Interviewer: The target is the ribosomal silencing factor RsfS from Bacillota: MTLKEVIIAAIEEKKGANLTVCDFENQGYIVDAYLIADAPSIRQVAAIVDQIEESVKKAGYTIYRIEGGKESRWILVDCGDVVAHIFQTEERSVYQLERLWADACKQK

The starting minibinder is: GKLSEEELAKLKKKLKKAVKTIKRVVKYVKDNPKGGEEVAKKYFFMALRRFGDPDERAIAKIIIKLLLKELQ

Here is the predicted structure of the unmutated complex.
């Protein structure tokens, strides 16, 4: 499985909502894709991130950085070529991060 | 030390990607002032993480900070 596919599966396993895939491979940006999802509670946000970390490591990929923790309403998981943004649902509306990459984003 | 042509080309390519990314972030922040500062901060650190060598990261930091000054 590709890194992107591993992370998508982890988000779905822990029932992340409104998964948006922003794919811009070979377009000259610092990463190849952003994955954006939300969940109704910070507990579920943390659970999704824990699943991402476990699945990415098990698949043999590297995590560069996780920005945020169990009390965070926005956790950034930097896996190098792919970055995941996991939001608590209301917090996602504050940033509307999809608008940054609107021409490359597709909701699943 | 003196960078080889190959090392300089790799640095220039990484800088070009970082510049392209941050320019897009600057445009986003100008259009979305609520919350945009936090997005700019996270992308600043994300871009810097692409530069493992401390000297290259220092150069990238200067360039990225100049781009972000457009927001002030």

All structures and binding effects discussed here are computed predictions, not measurements.

The first round is K42M. Binder K42, on helix 2, forms a salt bridge with target E67 and lies against W74 and L76. What does methionine do?

Designer: It is predicted to be harmless, with no gain, so the parent stays. M42 touches the same target residues without the salt bridge, which suggests that a long nonpolar chain can contribute about as much as lysine here.

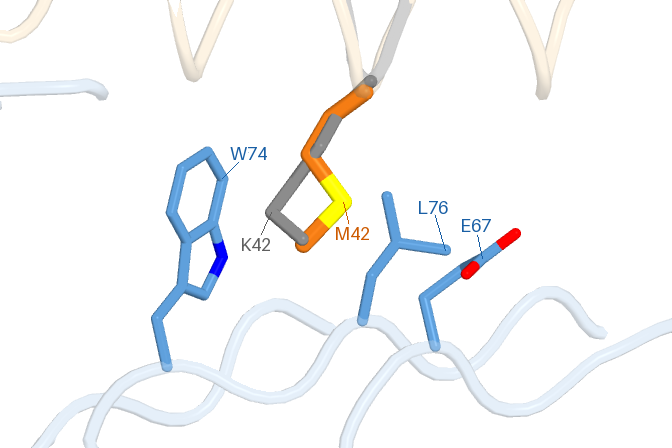
K42M is shown beside target E67, W74 and L76, with the old side chain gray, the new one orange and target residues blue. The close-ups each come from a single predicted structure, whose polar contacts are dashed; a bond that most other predictions lack is treated as absent in the text.

Interviewer: What about K42E, reversing the charge of that lysine next to target E67?

Designer: It is expected to reduce affinity greatly and is dropped. No reliable bound arrangement emerges, so there are no contacts to read. Repulsion from target E67 is the likely cause: removing a positive charge is tolerated, but adding a negative one goes further.

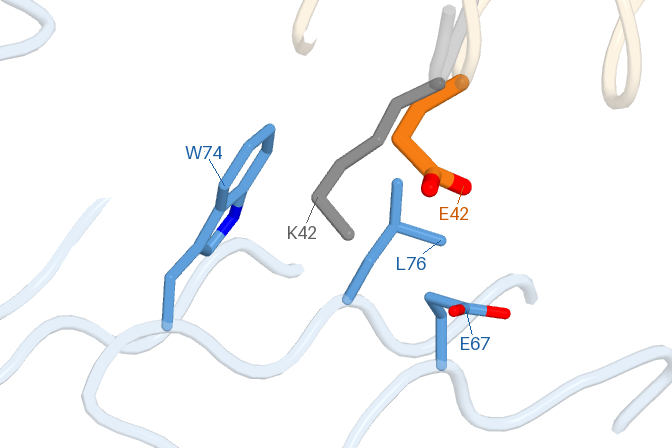
K42E is shown with target E67, W74 and L76.

Interviewer: And K42R, placing arginine where lysine meets target E67, W74 and L76?

Designer: This is a better predicted binder and becomes the parent. R42 keeps those contacts, including the salt bridge, and adds a hydrogen bond to the backbone of target W74. Arginine's broad guanidinium group probably lets it serve both polar partners at once.

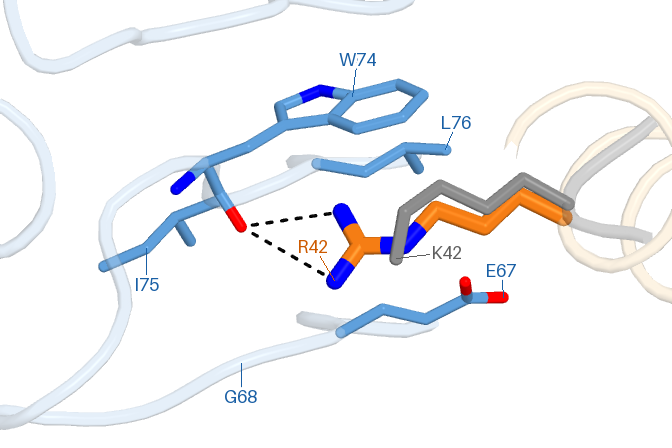
K42R appears among target E67, G68, W74, I75 and L76.

Interviewer: Binder E5, on helix 1, has no lasting contact with the target. How does E5G fare?

Designer: Predicted affinity is about the same, and the parent keeps E5. Glycine makes no lasting contact either. It can destabilize helices, but any such cost seems unimportant this far from the interface.

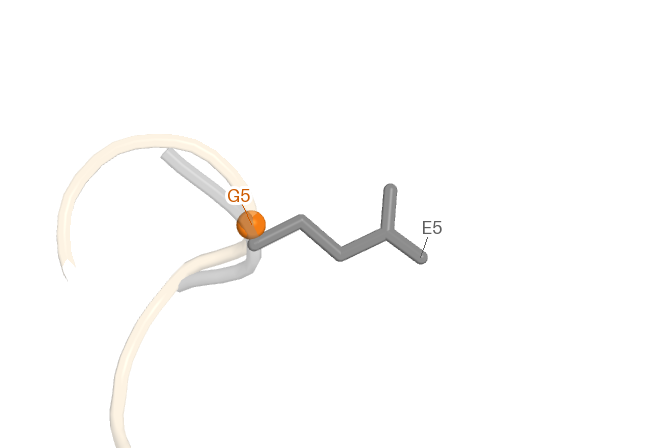
E5G is shown with no target residue near enough to draw.

Interviewer: Binder R42 pairs with target E67, bonds to the W74 backbone and rests against W74 and L76. What happens with R42Q?

Designer: The mutation is predicted to be harmful, so arginine stays. Q42 still touches those target residues, but without the salt bridge or backbone hydrogen bond. That fits the idea that these polar interactions together give arginine its edge.

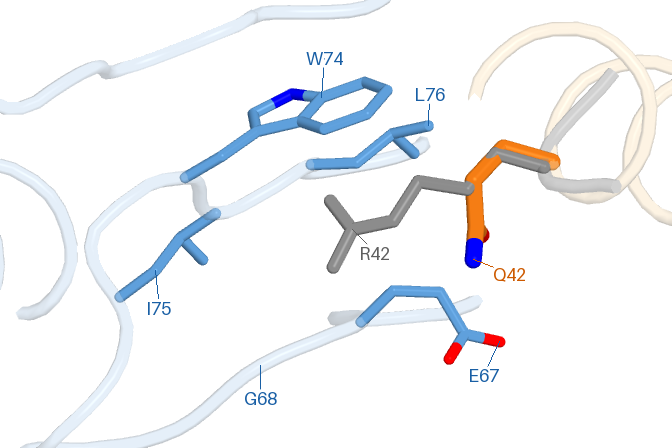
R42Q is drawn with target E67, G68, W74, I75 and L76.

Interviewer: On helix 1, binder R24 forms a salt bridge with target D103, hydrogen-bonds to Y29 and the L100 backbone, and touches Y29, L100 and W101. What of R24M?

Designer: It is expected to leave affinity about unchanged and is not carried forward. M24 retains only its contact with target Y29 and W101. Covering those aromatic rings may matter more than the polar bonds, which must compete with water.

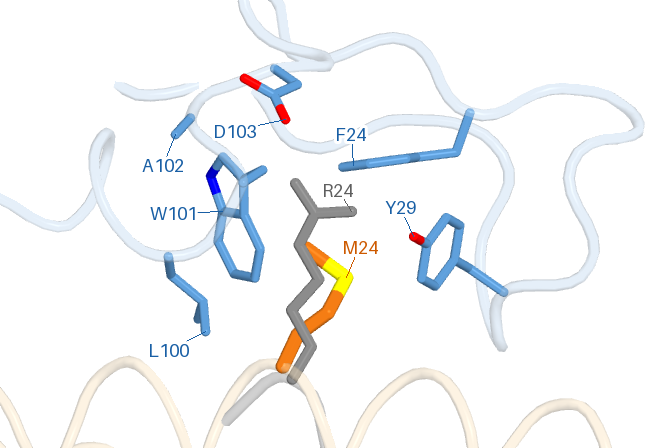
R24M is shown near target Y29, L100, W101 and D103.

Interviewer: R42I puts a branched hydrophobic residue where the binder's arginine engages target E67, W74 and L76. How does it compare?

Designer: It gives a poorer predicted binder, and the parent stands. I42 reaches only target W74, although binder Y28 gains contact with target R99. Isoleucine apparently lacks both the reach and the polar tip that arginine uses here.

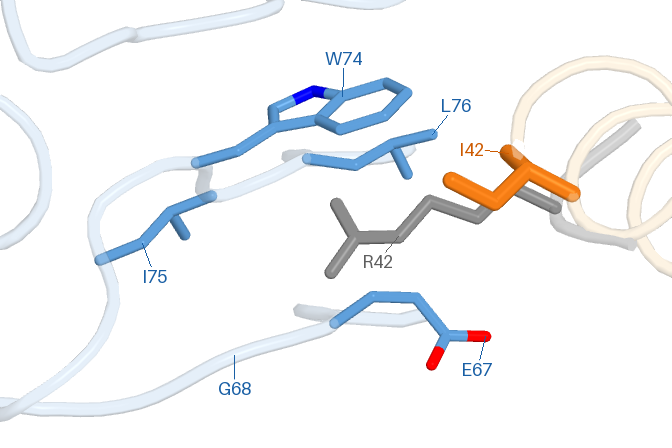
R42I appears beside target E67, G68, W74, I75 and L76.

Interviewer: Binder M46, on helix 2, nestles among target I30, Y34, L76 and V83. What does M46H do?

Designer: It is predicted to be very harmful and is discarded. H46 touches target L76 and hydrogen-bonds to D78, but leaves I30, Y34 and V83. Binder K17 and T21 also lose contacts with the target loop around I30. A new hydrogen bond seems poor compensation for a flexible, nonpolar side chain fitted to a hydrophobic patch.

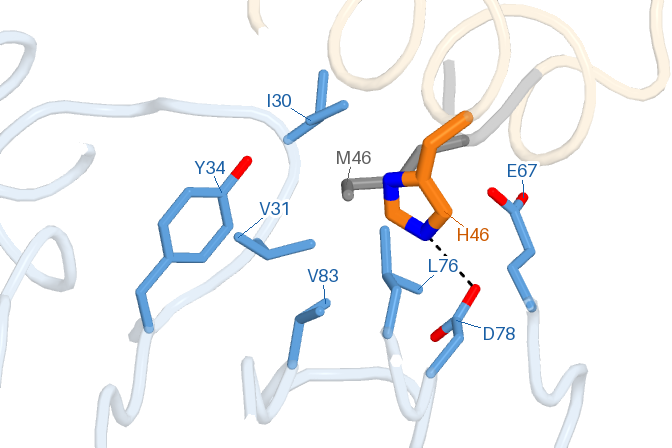
M46H is shown among target I30, Y34, L76, D78 and V83.

Interviewer: A turn further along, binder R50 makes a salt bridge with target D78 and a hydrogen bond to the G80 backbone. What follows from R50E?

Designer: Affinity is expected to fall sharply, so R50 remains. E50 finds no stable partner. Binder R49 shifts from target R65 toward I30, D78 and G80, and binder R42 loses its salt bridge with target E67. A negative charge near target D78 probably repels it and unsettles the neighboring charge pairs.

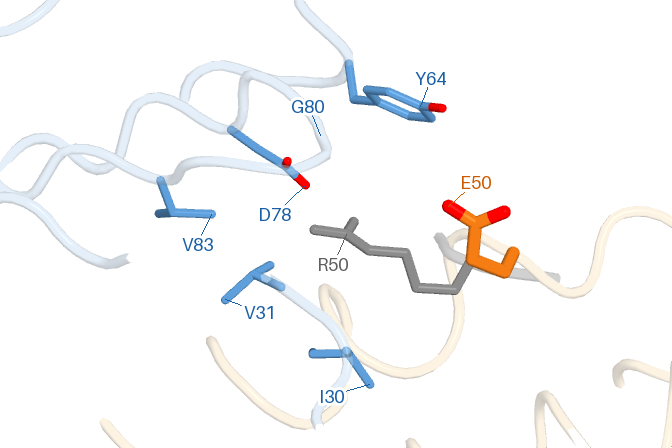
R50E is drawn near target I30, D78, G80 and V83.

Interviewer: Binder F45, also on helix 2, only grazes target E67. What about F45W?

Designer: That is predicted to be harmless but no help, and the parent is unchanged. W45 likewise just brushes target E67, so the larger ring appears to find nothing more to hold.

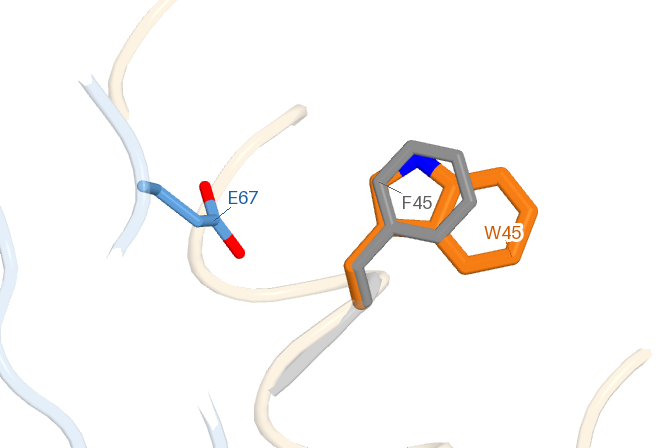
F45W is shown beside target E67.

Interviewer: On the same helix, binder R49 forms salt bridges with target E67 and D78, while lying against the similarly charged R65. How does R49F turn out?

Designer: It is a much poorer predicted binder and is set aside. F49 touches only target R65. Binder R42 also loses its salt bridge with target E67, and binder M46 loses target L76. Pairing with the acidic residues seems to outweigh any repulsion, and a rigid ring may disturb its neighbors too.

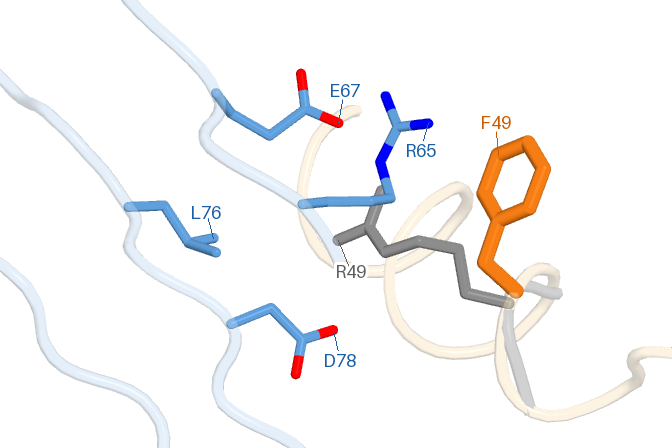
R49F appears with target R65, E67, L76 and D78.

Interviewer: Binder V39, on helix 2, sits against target W74, Y95 and L97. What does V39I bring?

Designer: It is expected to enhance affinity and joins K42R in the parent. I39 meets the same target residues, plausibly filling the space better with its extra carbon. Binder Y28 and R42 gain hydrogen bonds to the backbones of target Q96 and E67, respectively, and binder Y43 settles against target W101. Meanwhile, binder R24 and V25 ease away from target L100, and binder M46 from target L76, so the benefit may involve a wider adjustment.

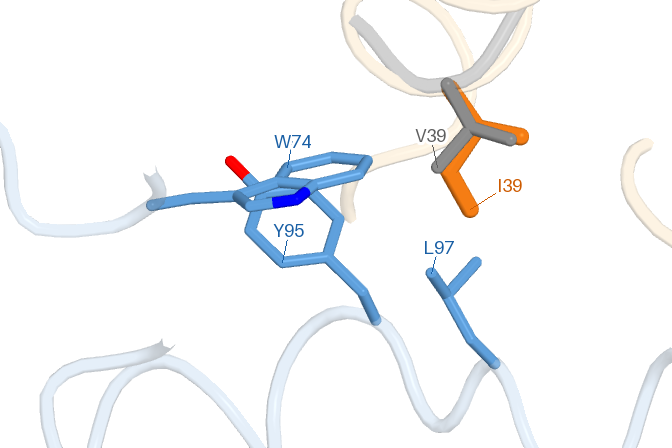
V39I is shown with target W74, Y95 and L97.

Interviewer: Binder Y28, on helix 1, hydrogen-bonds to the backbones of target Y95 and Q96 and leans on R99 and L100. What if Y28F removes its hydroxyl?

Designer: The loss is predicted to be harmless, though the parent keeps tyrosine. F28 touches target Q96, R99 and L100 without those hydrogen bonds, and binder I39 loses target L97. The ring probably supplies most of this position's value.

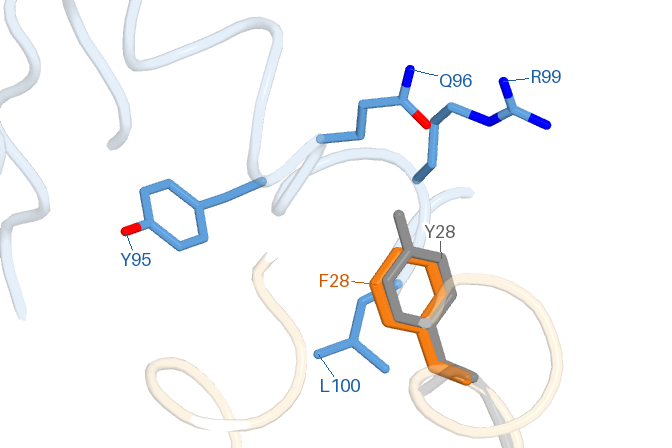
Y28F is drawn beside target Y95, Q96, R99 and L100.

Interviewer: Binder T21, on helix 1, bonds to the backbone of target I30 and touches I30 and W101. How about T21M?

Designer: It is expected to reduce affinity, so threonine stays. M21 contacts target Y29, I30 and W101, but the hydrogen bond is gone. Binder R24 no longer rests against target Y29, nor binder M46 against target I30, though binder R50 gains contact with target G80. The missing hydroxyl, the added bulk or both could be responsible.

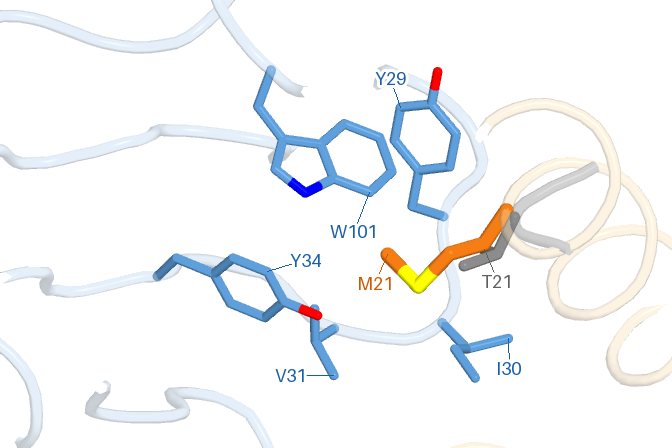
T21M appears among target Y29, I30, V31, Y34 and W101.

Interviewer: One turn away, binder V25 now only skims target L100. What does V25I change?

Designer: Predicted affinity hardly moves, and the mutation is not kept. I25 makes fuller contact with target L100 while binder Y43 loses its own, so the two effects may cancel.

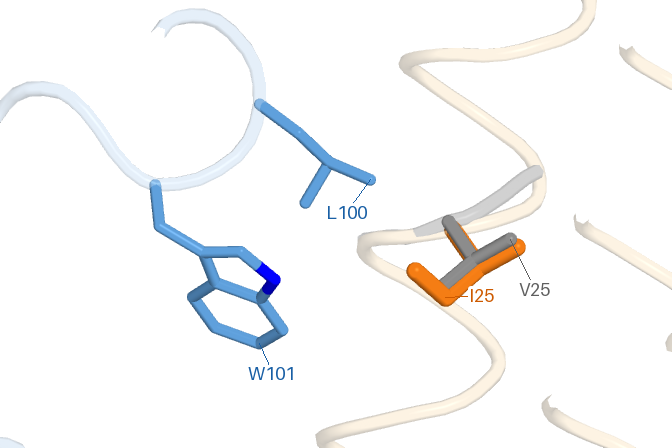
V25I is shown near target L100 and W101.

Interviewer: R49G removes the binder side chain that pairs with target E67 and D78 and lies against R65. What is the result?

Designer: It is predicted to be harmful, and R49 is retained. G49 has no persistent target contact, and binder R42 loses both its salt bridge and its backbone hydrogen bond with target E67. As with phenylalanine, replacing this arginine seems to weaken a shared charge network. Glycine may also loosen the helix.

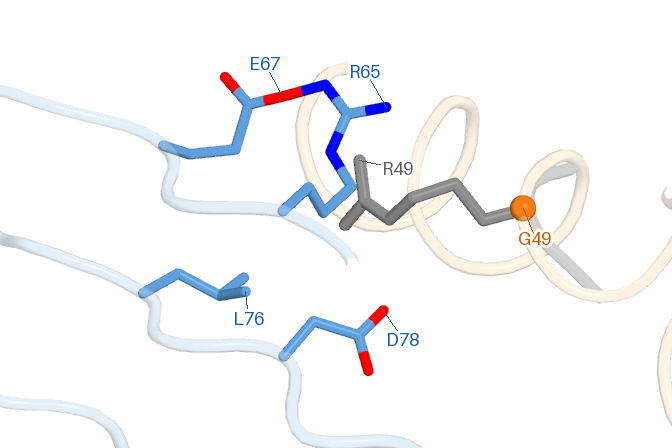
R49G is drawn with target R65, E67, L76 and D78.

Interviewer: Which design comes out best overall?

Designer: K42R+V39I, a far better predicted binder than the start, with a confidently modelled interface: GKLSEEELAKLKKKLKKAVKTIKRVVKYVKDNPKGGEEIAKRYFFMALRRFGDPDERAIAKIIIKLLLKELQ

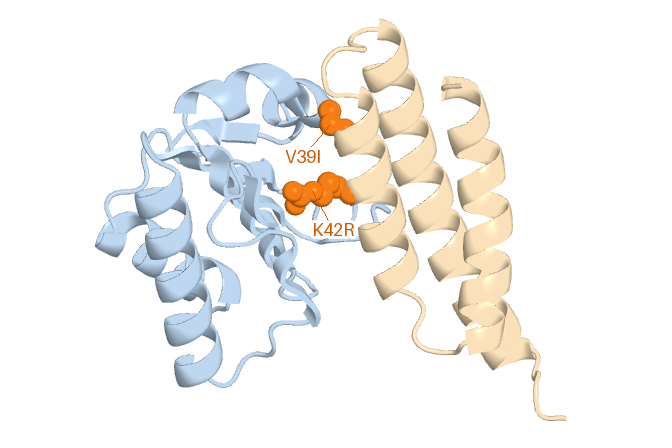
The final complex is shown with the target pale blue, the binder pale orange and the changed side chains, I39 and R42, as orange spheres.

Interviewer: So what does this target want from a binder?

Designer: The predictions favor arginines at binder positions 42, 49 and 50, facing target E67 and D78. Beside that charged patch they favor hydrophobic side chains: methionine at binder 46 against target I30, Y34 and V83, and isoleucine at binder 39 against target W74, Y95 and L97. Binder Y43 also sits in the interface, although no mutation tests it.

On binder helix 1, they favor a small hydrogen-bonding residue, threonine, at 21. Position 24 accepts arginine or methionine and 28 accepts tyrosine or phenylalanine, while extra bulk at 25, or at 45 on helix 2, brings no predicted gain.

Above all, the predictions argue against negative charge at binder 42 or 50, histidine at 46 and phenylalanine at 49. They also disfavor glycine at 49, methionine at 21, and trading the arginine at 42 for glutamine or isoleucine.